Scientist: The target is a bacterial DUF1820 domain-containing protein: MSLKKTYKVIFYNNEDIYEIYASHVYPSELYGFIEVEQLLFGEKSQLLVDPSEERLKNEFTGVKRTYIPMNAIVRIDEVEQEGTPKISGSRSSVASFPSGGRPDKS

The starting binder is an antibody Fv: VH: EVQLVESGGGLVQPGGSLRLSCAASGFTLGDYVIHWVRQAPGKGLEWIGEIHADLDYVNVHEKFKDRFTISVDKAKNSAYLQMNSLRAEDTAVYYCTRSGEGGLLKHAFLVWGQGTLVTVSS VL: DIQLTQSPSSLSASVGDRVTITCRASESLSFLGENYLQWYQQKPGKAPKLLIYAASTLQSGVPSRFSGSGSGTDFTLTISSLQPEDFATYYCQQNIMGPTFGQGTKLEIK

This is the structural model for those sequences.
Amino acid sequence: MSLKKTYKVIFYNNEDIYEIYASHVYPSELYGFIEVEQLLFGEKSQLLVDPSEERLKNEFTGVKRTYIPMNAIVRIDEVEQEGTPKISGSRSSVASFPSGGRPDKS
Amino acid sequence: EVQLVESGGGLVQPGGSLRLSCAASGFTLGDYVIHWVRQAPGKGLEWIGEIHADLDYVNVHEKFKDRFTISVDKAKNSAYLQMNSLRAEDTAVYYCTRSGEGGLLKHAFLVWGQGTLVTVSS
Amino acid sequence: DIQLTQSPSSLSASVGDRVTITCRASESLSFLGENYLQWYQQKPGKAPKLLIYAASTLQSGVPSRFSGSGSGTDFTLTISSLQPEDFATYYCQQNIMGPTFGQGTKLEIK
Repeated sequence: MSLKKTYKVIFYNNEDIYEIYASHVYPSELYGFIEVEQLLFGEKSQLLVDPSEERLKNEFTGVKRTYIPMNAIVRIDEVEQEGTPKISGSRSSVASFPSGGRPDKS
Repeated sequence: EVQLVESGGGLVQPGGSLRLSCAASGFTLGDYVIHWVRQAPGKGLEWIGEIHADLDYVNVHEKFKDRFTISVDKAKNSAYLQMNSLRAEDTAVYYCTRSGEGGLLKHAFLVWGQGTLVTVSS
Repeated sequence: DIQLTQSPSSLSASVGDRVTITCRASESLSFLGENYLQWYQQKPGKAPKLLIYAASTLQSGVPSRFSGSGSGTDFTLTISSLQPEDFATYYCQQNIMGPTFGQGTKLEIK
């Protein structure tokens, strides 16, 4: 039984920044993409539901695998614990990013 | 039974064109990345390009993209390699191949056709 | 493109010998702890046959005398006790970024 690993994947989707958690992340056989599988959304009994977590959970319902362009990836971390998936969209949170570089449209 | 069968090879003159077919059986071709690989006589293997029809994705190596085109006809469960402006150095056996089903095996070329010979000669 | 260089280009060996073939990549083939390198066997007039994927994982139905090792840029295919049916050409292949093949190693028995 192999050790289960947890990855935090941070990427741009349009002008939003997505943070999702998954147990499988690898380069795609499709050139220029990262594949992310076995997405992790915690089952929590909470009175206050984060709207962005709920939107992400709904957006990825039924998704077995997603393909993320490498140029949209901000970072991938192997983490000890699954965190809360979220969407954050703010130009101020990425203001220093484009070292002239906007993500490539390809 | 999962199978790939290439056809359409033959003798062609330099400057000519040829269309190779790759017929898939035992699986839905559009669900997978299909690759074309060639091998000149006595030489090694050379990757040409790939297509994932359901994801509307095609990638042909820079060496070939001005002369070779890859397509899929989902209704016929077949992939195609259109080769134009053929040269003597294009003489080779042409294979289509598919990756494995899951996990790290997806990065391996697991299912191969038997190959079809293209000879470009005056 | 990531270049793969195999050594040796050809070799002769006797049945029962231990044979080692190396593959060196121009860039690391590692991503998040996995190595995206495959080994194939090809006999004359036949399509390649997958032996090993992910550097060290033996494909189903492949005899256990075949093994793979290595990481990063340096990889090895080993046949622990050469059999007559192992006469073939062997290729390494990476598929971390745009597939490429090594130039091949021709193994002649005897």

Where does it sit?

Colleague: Mainly on the target's strand and loop from Val25 to Tyr31, with neighbours including Glu35, Tyr67 and Met70. Binder residues are marked VH or VL and numbered sequentially along each chain. All structures and binding outcomes here are computed, not measured.

Scientist: Each candidate is compared with the parent, the best design so far. Would VL F31H with VL M97H bind weaker or stronger?

Colleague: Much weaker, by prediction. VL Phe31 lies against target Tyr26, Pro27 and Ile34, and VL Met97 against target Tyr31 and Met70. With histidines there, no reliable pose emerges. They may be too polar for these hydrophobic patches.

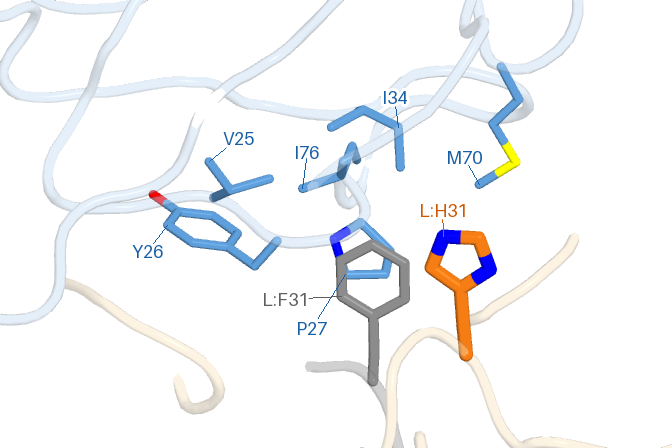
VL F31H near target Tyr26, Pro27 and Ile34, with the old side chain gray, the new one orange and target residues blue. Each close-up shows one of several predicted models, with close polar atoms joined by dashes; a bond that most other predictions lack is treated as absent in the text.

Scientist: Tell me what VH Y57K with VL F31L does to affinity.

Colleague: It sharply lowers predicted affinity. VH Tyr57 touches target Leu30 and hydrogen-bonds to the target's Tyr31 backbone. The candidate cannot be placed confidently, perhaps because it gives up two contacting rings, although leucine remains hydrophobic.

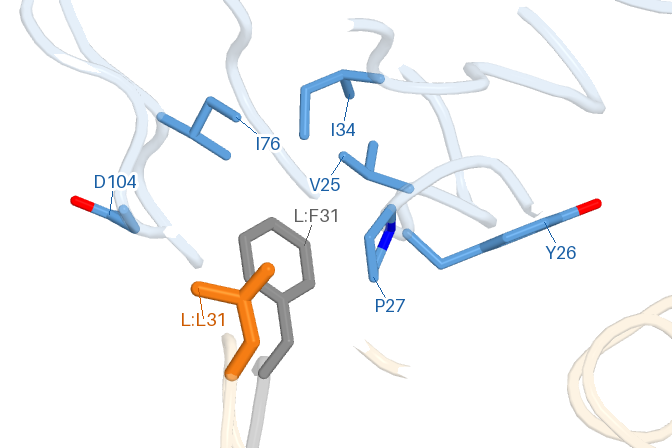
VL F31L beside target Tyr26, Pro27 and Ile34.

Scientist: Choose a label for VL F31Y with VL Y36F: beneficial, detrimental or neutral.

Colleague: Detrimental, as modelled. VL Tyr31 keeps the phenylalanine's contacts, while VL Phe36 keeps target Pro27 and adds target Tyr26. One ring gains a hydroxyl and the other loses one, but the contacts don't explain the decline.

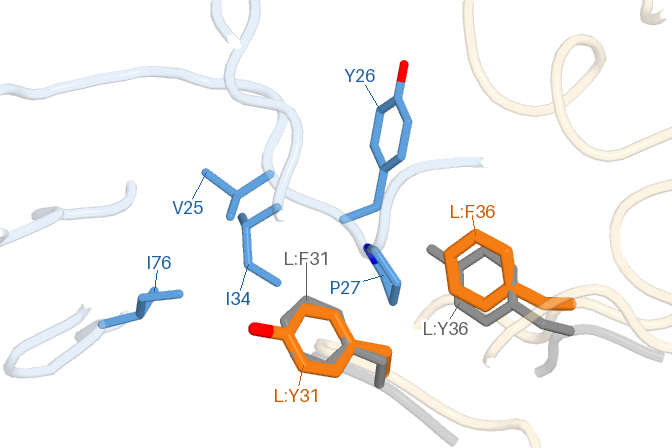
VL F31Y and Y36F around target Tyr26, Pro27 and Ile34.

Scientist: Would VH Y57N with VL F31Y bind weaker or stronger?

Colleague: Weaker, the prediction says, with no dependable pose. Asparagine probably cannot cover target Leu30 as VH Tyr57 does, and the added VL hydroxyl may suit its hydrophobic surroundings poorly.

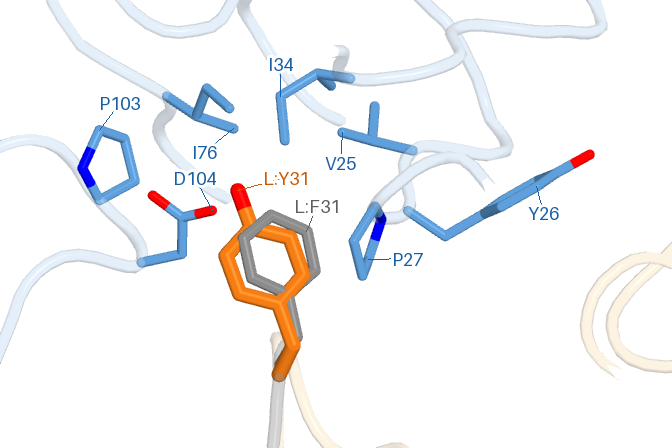
VL F31Y near target Val25, Tyr26, Pro27 and Ile34.

Scientist: What does VL F31V with VL G98Y do to affinity?

Colleague: Computed affinity falls steeply. Valine removes the ring over target Pro27, and tyrosine adds bulk where VL Gly98 only grazes target Tyr31. Lost packing or crowding could be responsible, but the new pose is too uncertain to tell.

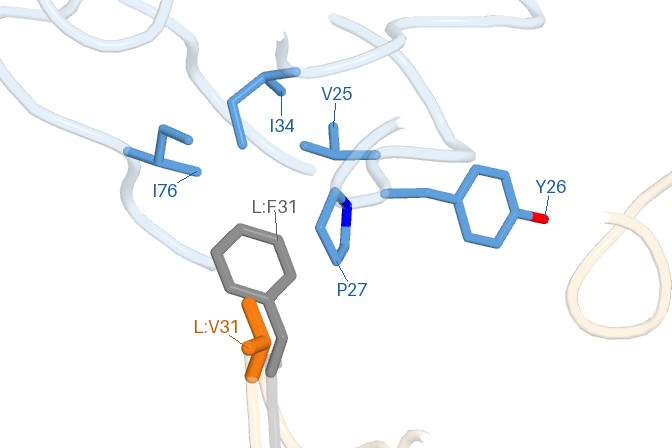
VL F31V beside target Tyr26, Pro27 and Ile34.

Scientist: How would you label VH K106L with VL L32D?

Colleague: Strongly detrimental, by prediction. VH Lys106 forms salt bridges with target Glu35 and Glu37 and a hydrogen bond with target Tyr26, none of which leucine's side chain can make. Aspartate puts charge where VL Leu32 meets target Tyr7 and Val25. Either might explain why no convincing pose appears.

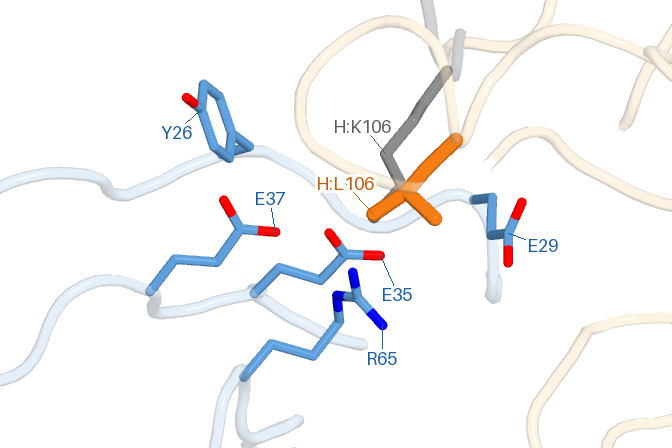
VH K106L near target Tyr26, Glu35, Glu37 and Arg65.

Scientist: Is VH K106S with VH H107R weaker or stronger than the parent?

Colleague: It is expected to be far weaker. VH His107 fits against target Tyr26, Pro27 and Ser28, hydrogen-bonding to that proline's backbone. The new placement is unresolved, but serine cannot form the lysine's salt bridges, and arginine may be too long for the histidine's place.

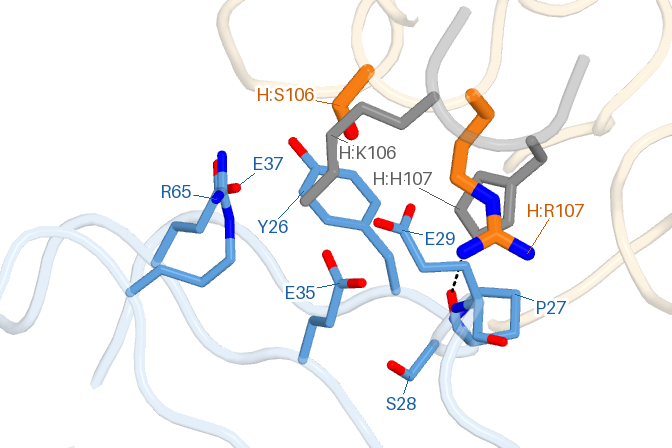
VH H107R and K106S near target Tyr26, Pro27, Glu35 and Glu37.

Scientist: Tell me how VH V33N with VL F31T affects affinity.

Colleague: Predicted affinity drops greatly, and no trustworthy pose remains. VH Val33 rests against target Glu29, and VL Phe31 covers the patch around target Pro27. Small polar replacements probably supply less of that packing.

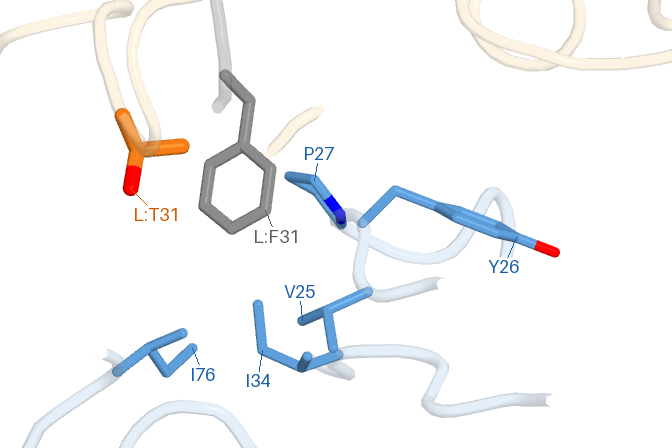
VL F31T beside target Tyr26, Pro27 and Ile34.

Scientist: Is VH N59H with VH G102P beneficial, detrimental or neutral?

Colleague: Beneficial, as computed, so both mutations enter the parent. VH Asn59 only brushes target Tyr31, whereas the histidine ring packs against it, and VH Glu50 gains a hydrogen bond to that tyrosine's backbone. VH position 102 makes no steady contact before or after, though proline may stiffen CDR-H3. Neither mutation can be credited alone.

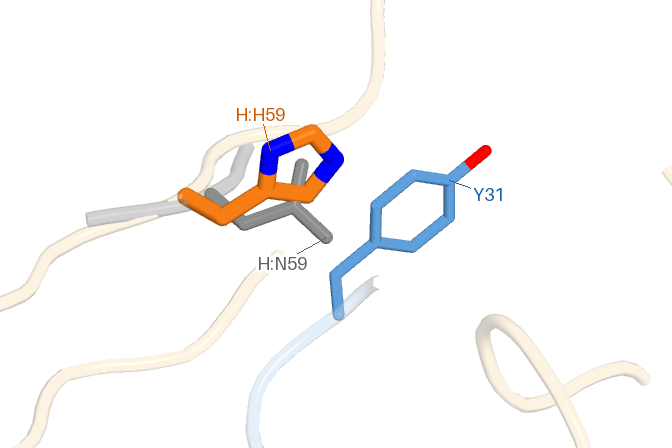
VH N59H beside target Tyr31.

Scientist: Would VH Y57P with VL I96T bind weaker or stronger than this new parent?

Colleague: Much weaker, in the model. Proline still touches target Leu30 but loses the hydrogen bond to target Tyr31. VL Ile96 sits against target Pro27, which the smaller, polar threonine hardly reaches. Both ends of the site seem to loosen.

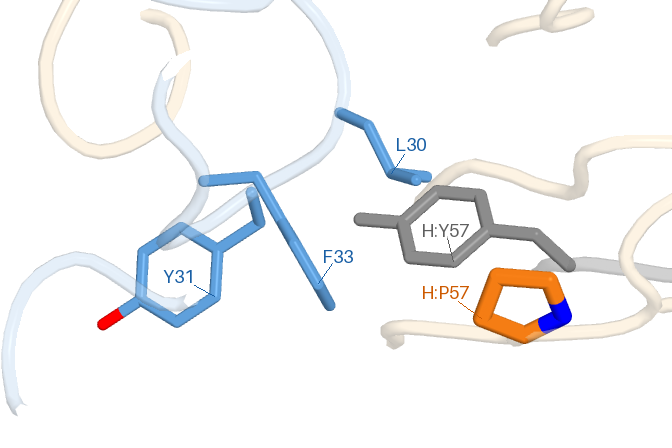
VH Y57P near target Leu30, Tyr31 and Phe33.

Scientist: What happens to affinity with VH E50G and VH Y57W?

Colleague: It is predicted to stay about the same, so the parent stays. Both hydrogen bonds to the target's Tyr31 backbone disappear, along with some nearby packing, but tryptophan spreads across target Leu30, Phe33 and Tyr67. Its broader surface may offset the losses.

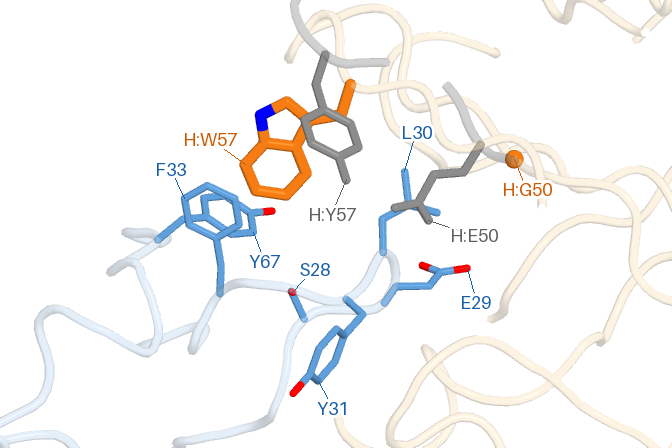
VH Y57W and E50G around target Leu30, Tyr31, Phe33 and Tyr67.

Scientist: Choose a label for VL M97T with VL G98S.

Colleague: Detrimental, by prediction. Threonine loses the methionine's contacts with target Tyr31 and Met70, presumably for lack of reach. Serine, like the glycine, merely skims target Tyr31.

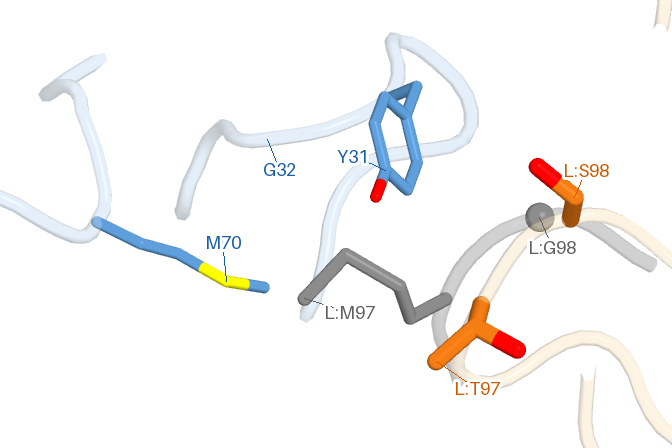
VL M97T and G98S near target Tyr31, Gly32 and Met70.

Scientist: Would VH V33F with VH S99F bind weaker or stronger?

Colleague: Far weaker, as modelled. Both rings touch target Glu29, but its hydrogen bond from VH Ser99 is gone, and the negative VH Glu50 now lies close to it. That is probably a poor environment for a carboxylate.

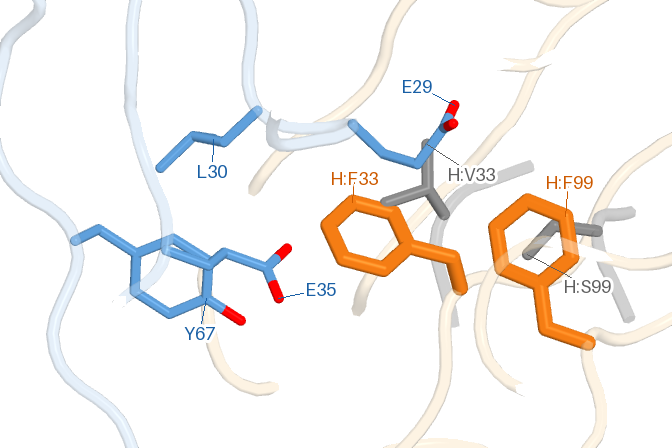
VH V33F and S99F around target Glu29 and Leu30.

Scientist: Tell me what VL I96T with VL G98N does to affinity.

Colleague: It greatly lowers expected affinity. The isoleucine's packing against target Pro27 and the glycine's faint touch on target Tyr31 both vanish, and VL Met97 loses target Met70. The more polar CDR-L3 appears to disengage.

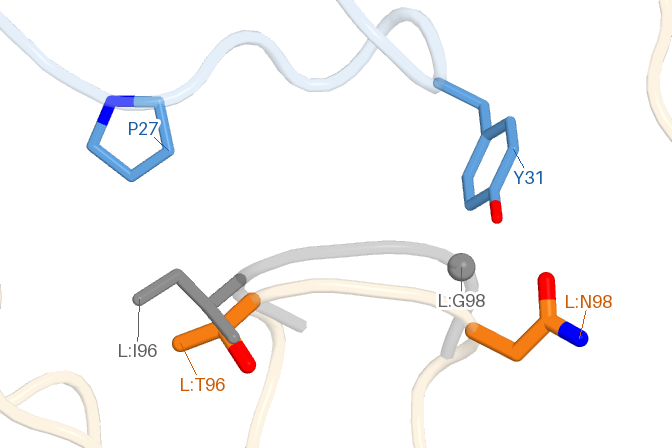
VL I96T and G98N near target Pro27 and Tyr31.

Scientist: Which label fits VH H59Y with VL I96W?

Colleague: Neutral, in the prediction, so neither is kept. Tyrosine meets target Tyr31 as histidine does. Tryptophan retains target Pro27 and adds target Met70, while VH His107 loses target Tyr26. Both positions seem to have room for larger rings.

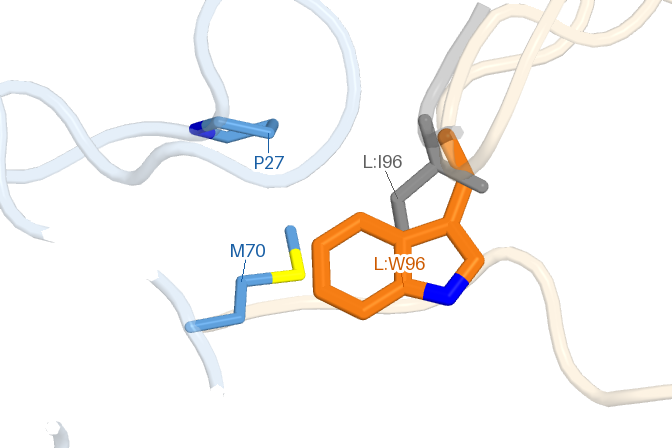
VL I96W beside target Pro27 and Met70.

Scientist: Weaker or stronger for VH K106T with VL Y36E?

Colleague: Much weaker, by computation. The lysine's salt bridges and the tyrosine's contact with target Pro27 go, and neither replacement holds a steady contact. The pose shifts, losing backbone hydrogen bonds at target Pro27 and Tyr31, so one or both original residues may help orient the binder.

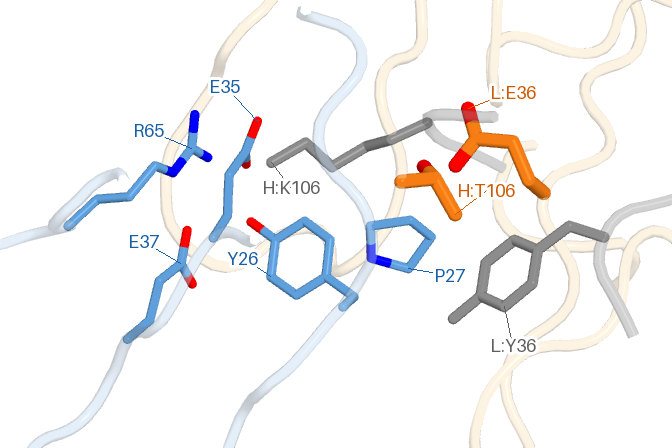
VH K106T and VL Y36E near target Tyr26, Pro27, Glu35 and Glu37.

Scientist: What does VH H107E with VL I96F do to affinity?

Colleague: It lowers predicted affinity. Phenylalanine preserves the packing against target Pro27, but glutamate scarcely contacts the target and loses the histidine's backbone hydrogen bond. A carboxylate cannot donate such a bond, and target Glu29 may repel it.

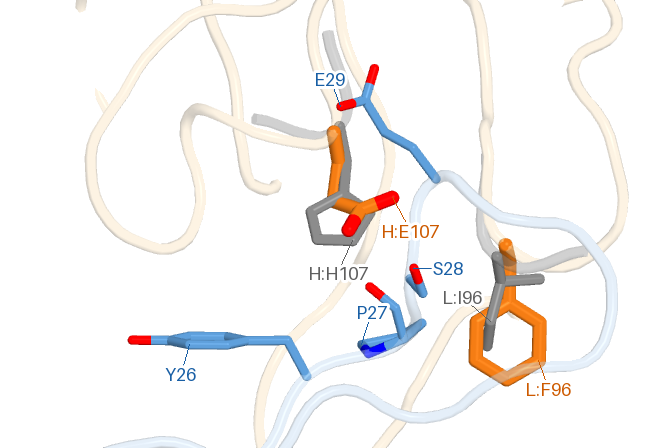
VH H107E and VL I96F around target Pro27, Ser28 and Glu29.

Scientist: Choose a label for VH H107N with VL N95T.

Colleague: Beneficial, as predicted, and this becomes the parent. Asparagine, a hydrogen-bond donor like histidine, keeps the bond to the target's Pro27 backbone and packs against target Glu29 instead of Tyr26. VL Thr95 gives up a marginal contact with target Glu29. VH Lys106 loses its bond to target Tyr26 but also leaves the like-charged target Arg65. The two mutations' effects cannot be separated.

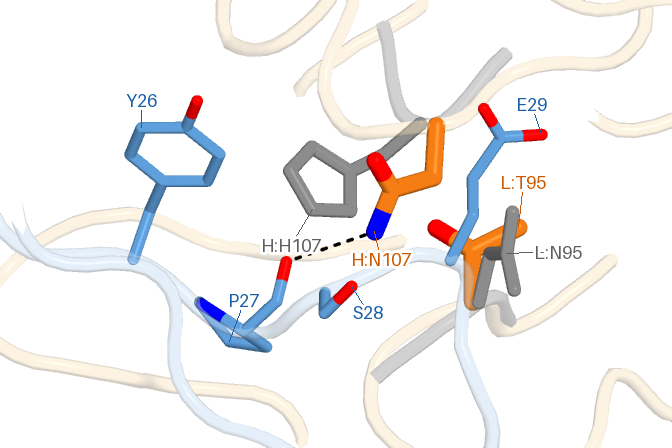
VH H107N and VL N95T near target Tyr26, Pro27, Ser28 and Glu29.

Scientist: Which design is best overall?

Colleague: That one, carrying VH N59H, G102P and H107N with VL N95T: VH: EVQLVESGGGLVQPGGSLRLSCAASGFTLGDYVIHWVRQAPGKGLEWIGEIHADLDYVHVHEKFKDRFTISVDKAKNSAYLQMNSLRAEDTAVYYCTRSGEPGLLKNAFLVWGQGTLVTVSS VL: DIQLTQSPSSLSASVGDRVTITCRASESLSFLGENYLQWYQQKPGKAPKLLIYAASTLQSGVPSRFSGSGSGTDFTLTISSLQPEDFATYYCQQTIMGPTFGQGTKLEIK

Its predicted binding is far better than the starting design's, with moderate confidence in the interface. Here VH His35 also hydrogen-bonds to target Glu29, and VH Pro102 touches target Arg65.

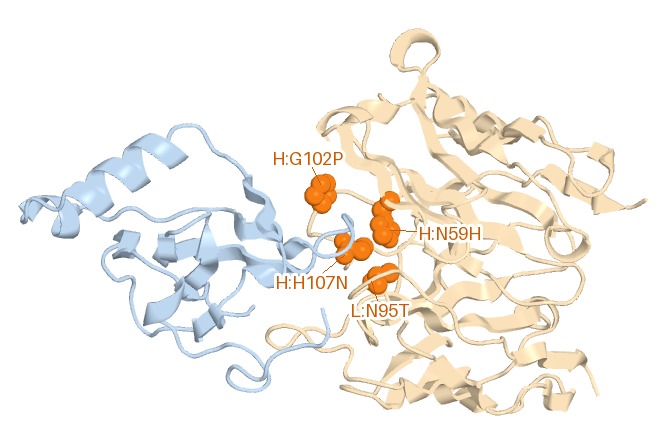
The final complex, with the target pale blue, the binder pale orange and side chains that differ from the start as orange spheres.

Scientist: So what does this target want from a binder?

Colleague: The mutations come in pairs, so single-position preferences are inferences. The predictions favor hydrophobic cover from VL Phe31, Leu32, Tyr36 and Ile96 around target Val25 to Pro27, and the long VL Met97 reaching target Tyr31 and Met70. They favor rings at VH 57 and 59 against target Leu30 and Tyr31, hydrogen-bond donors such as VH His35 and Ser99 at target Glu29, and a compact, neutral donor at VH 107 for the target's Pro27 backbone.

They disfavor small or polar replacements at those VL contacts, bulky hydrophobic groups around target Glu29, and charge at VH 107. Every candidate replacing VL Phe31 or VH Lys106 fares worse, so both look worth keeping, although the lysine is not among the final design's main contacts.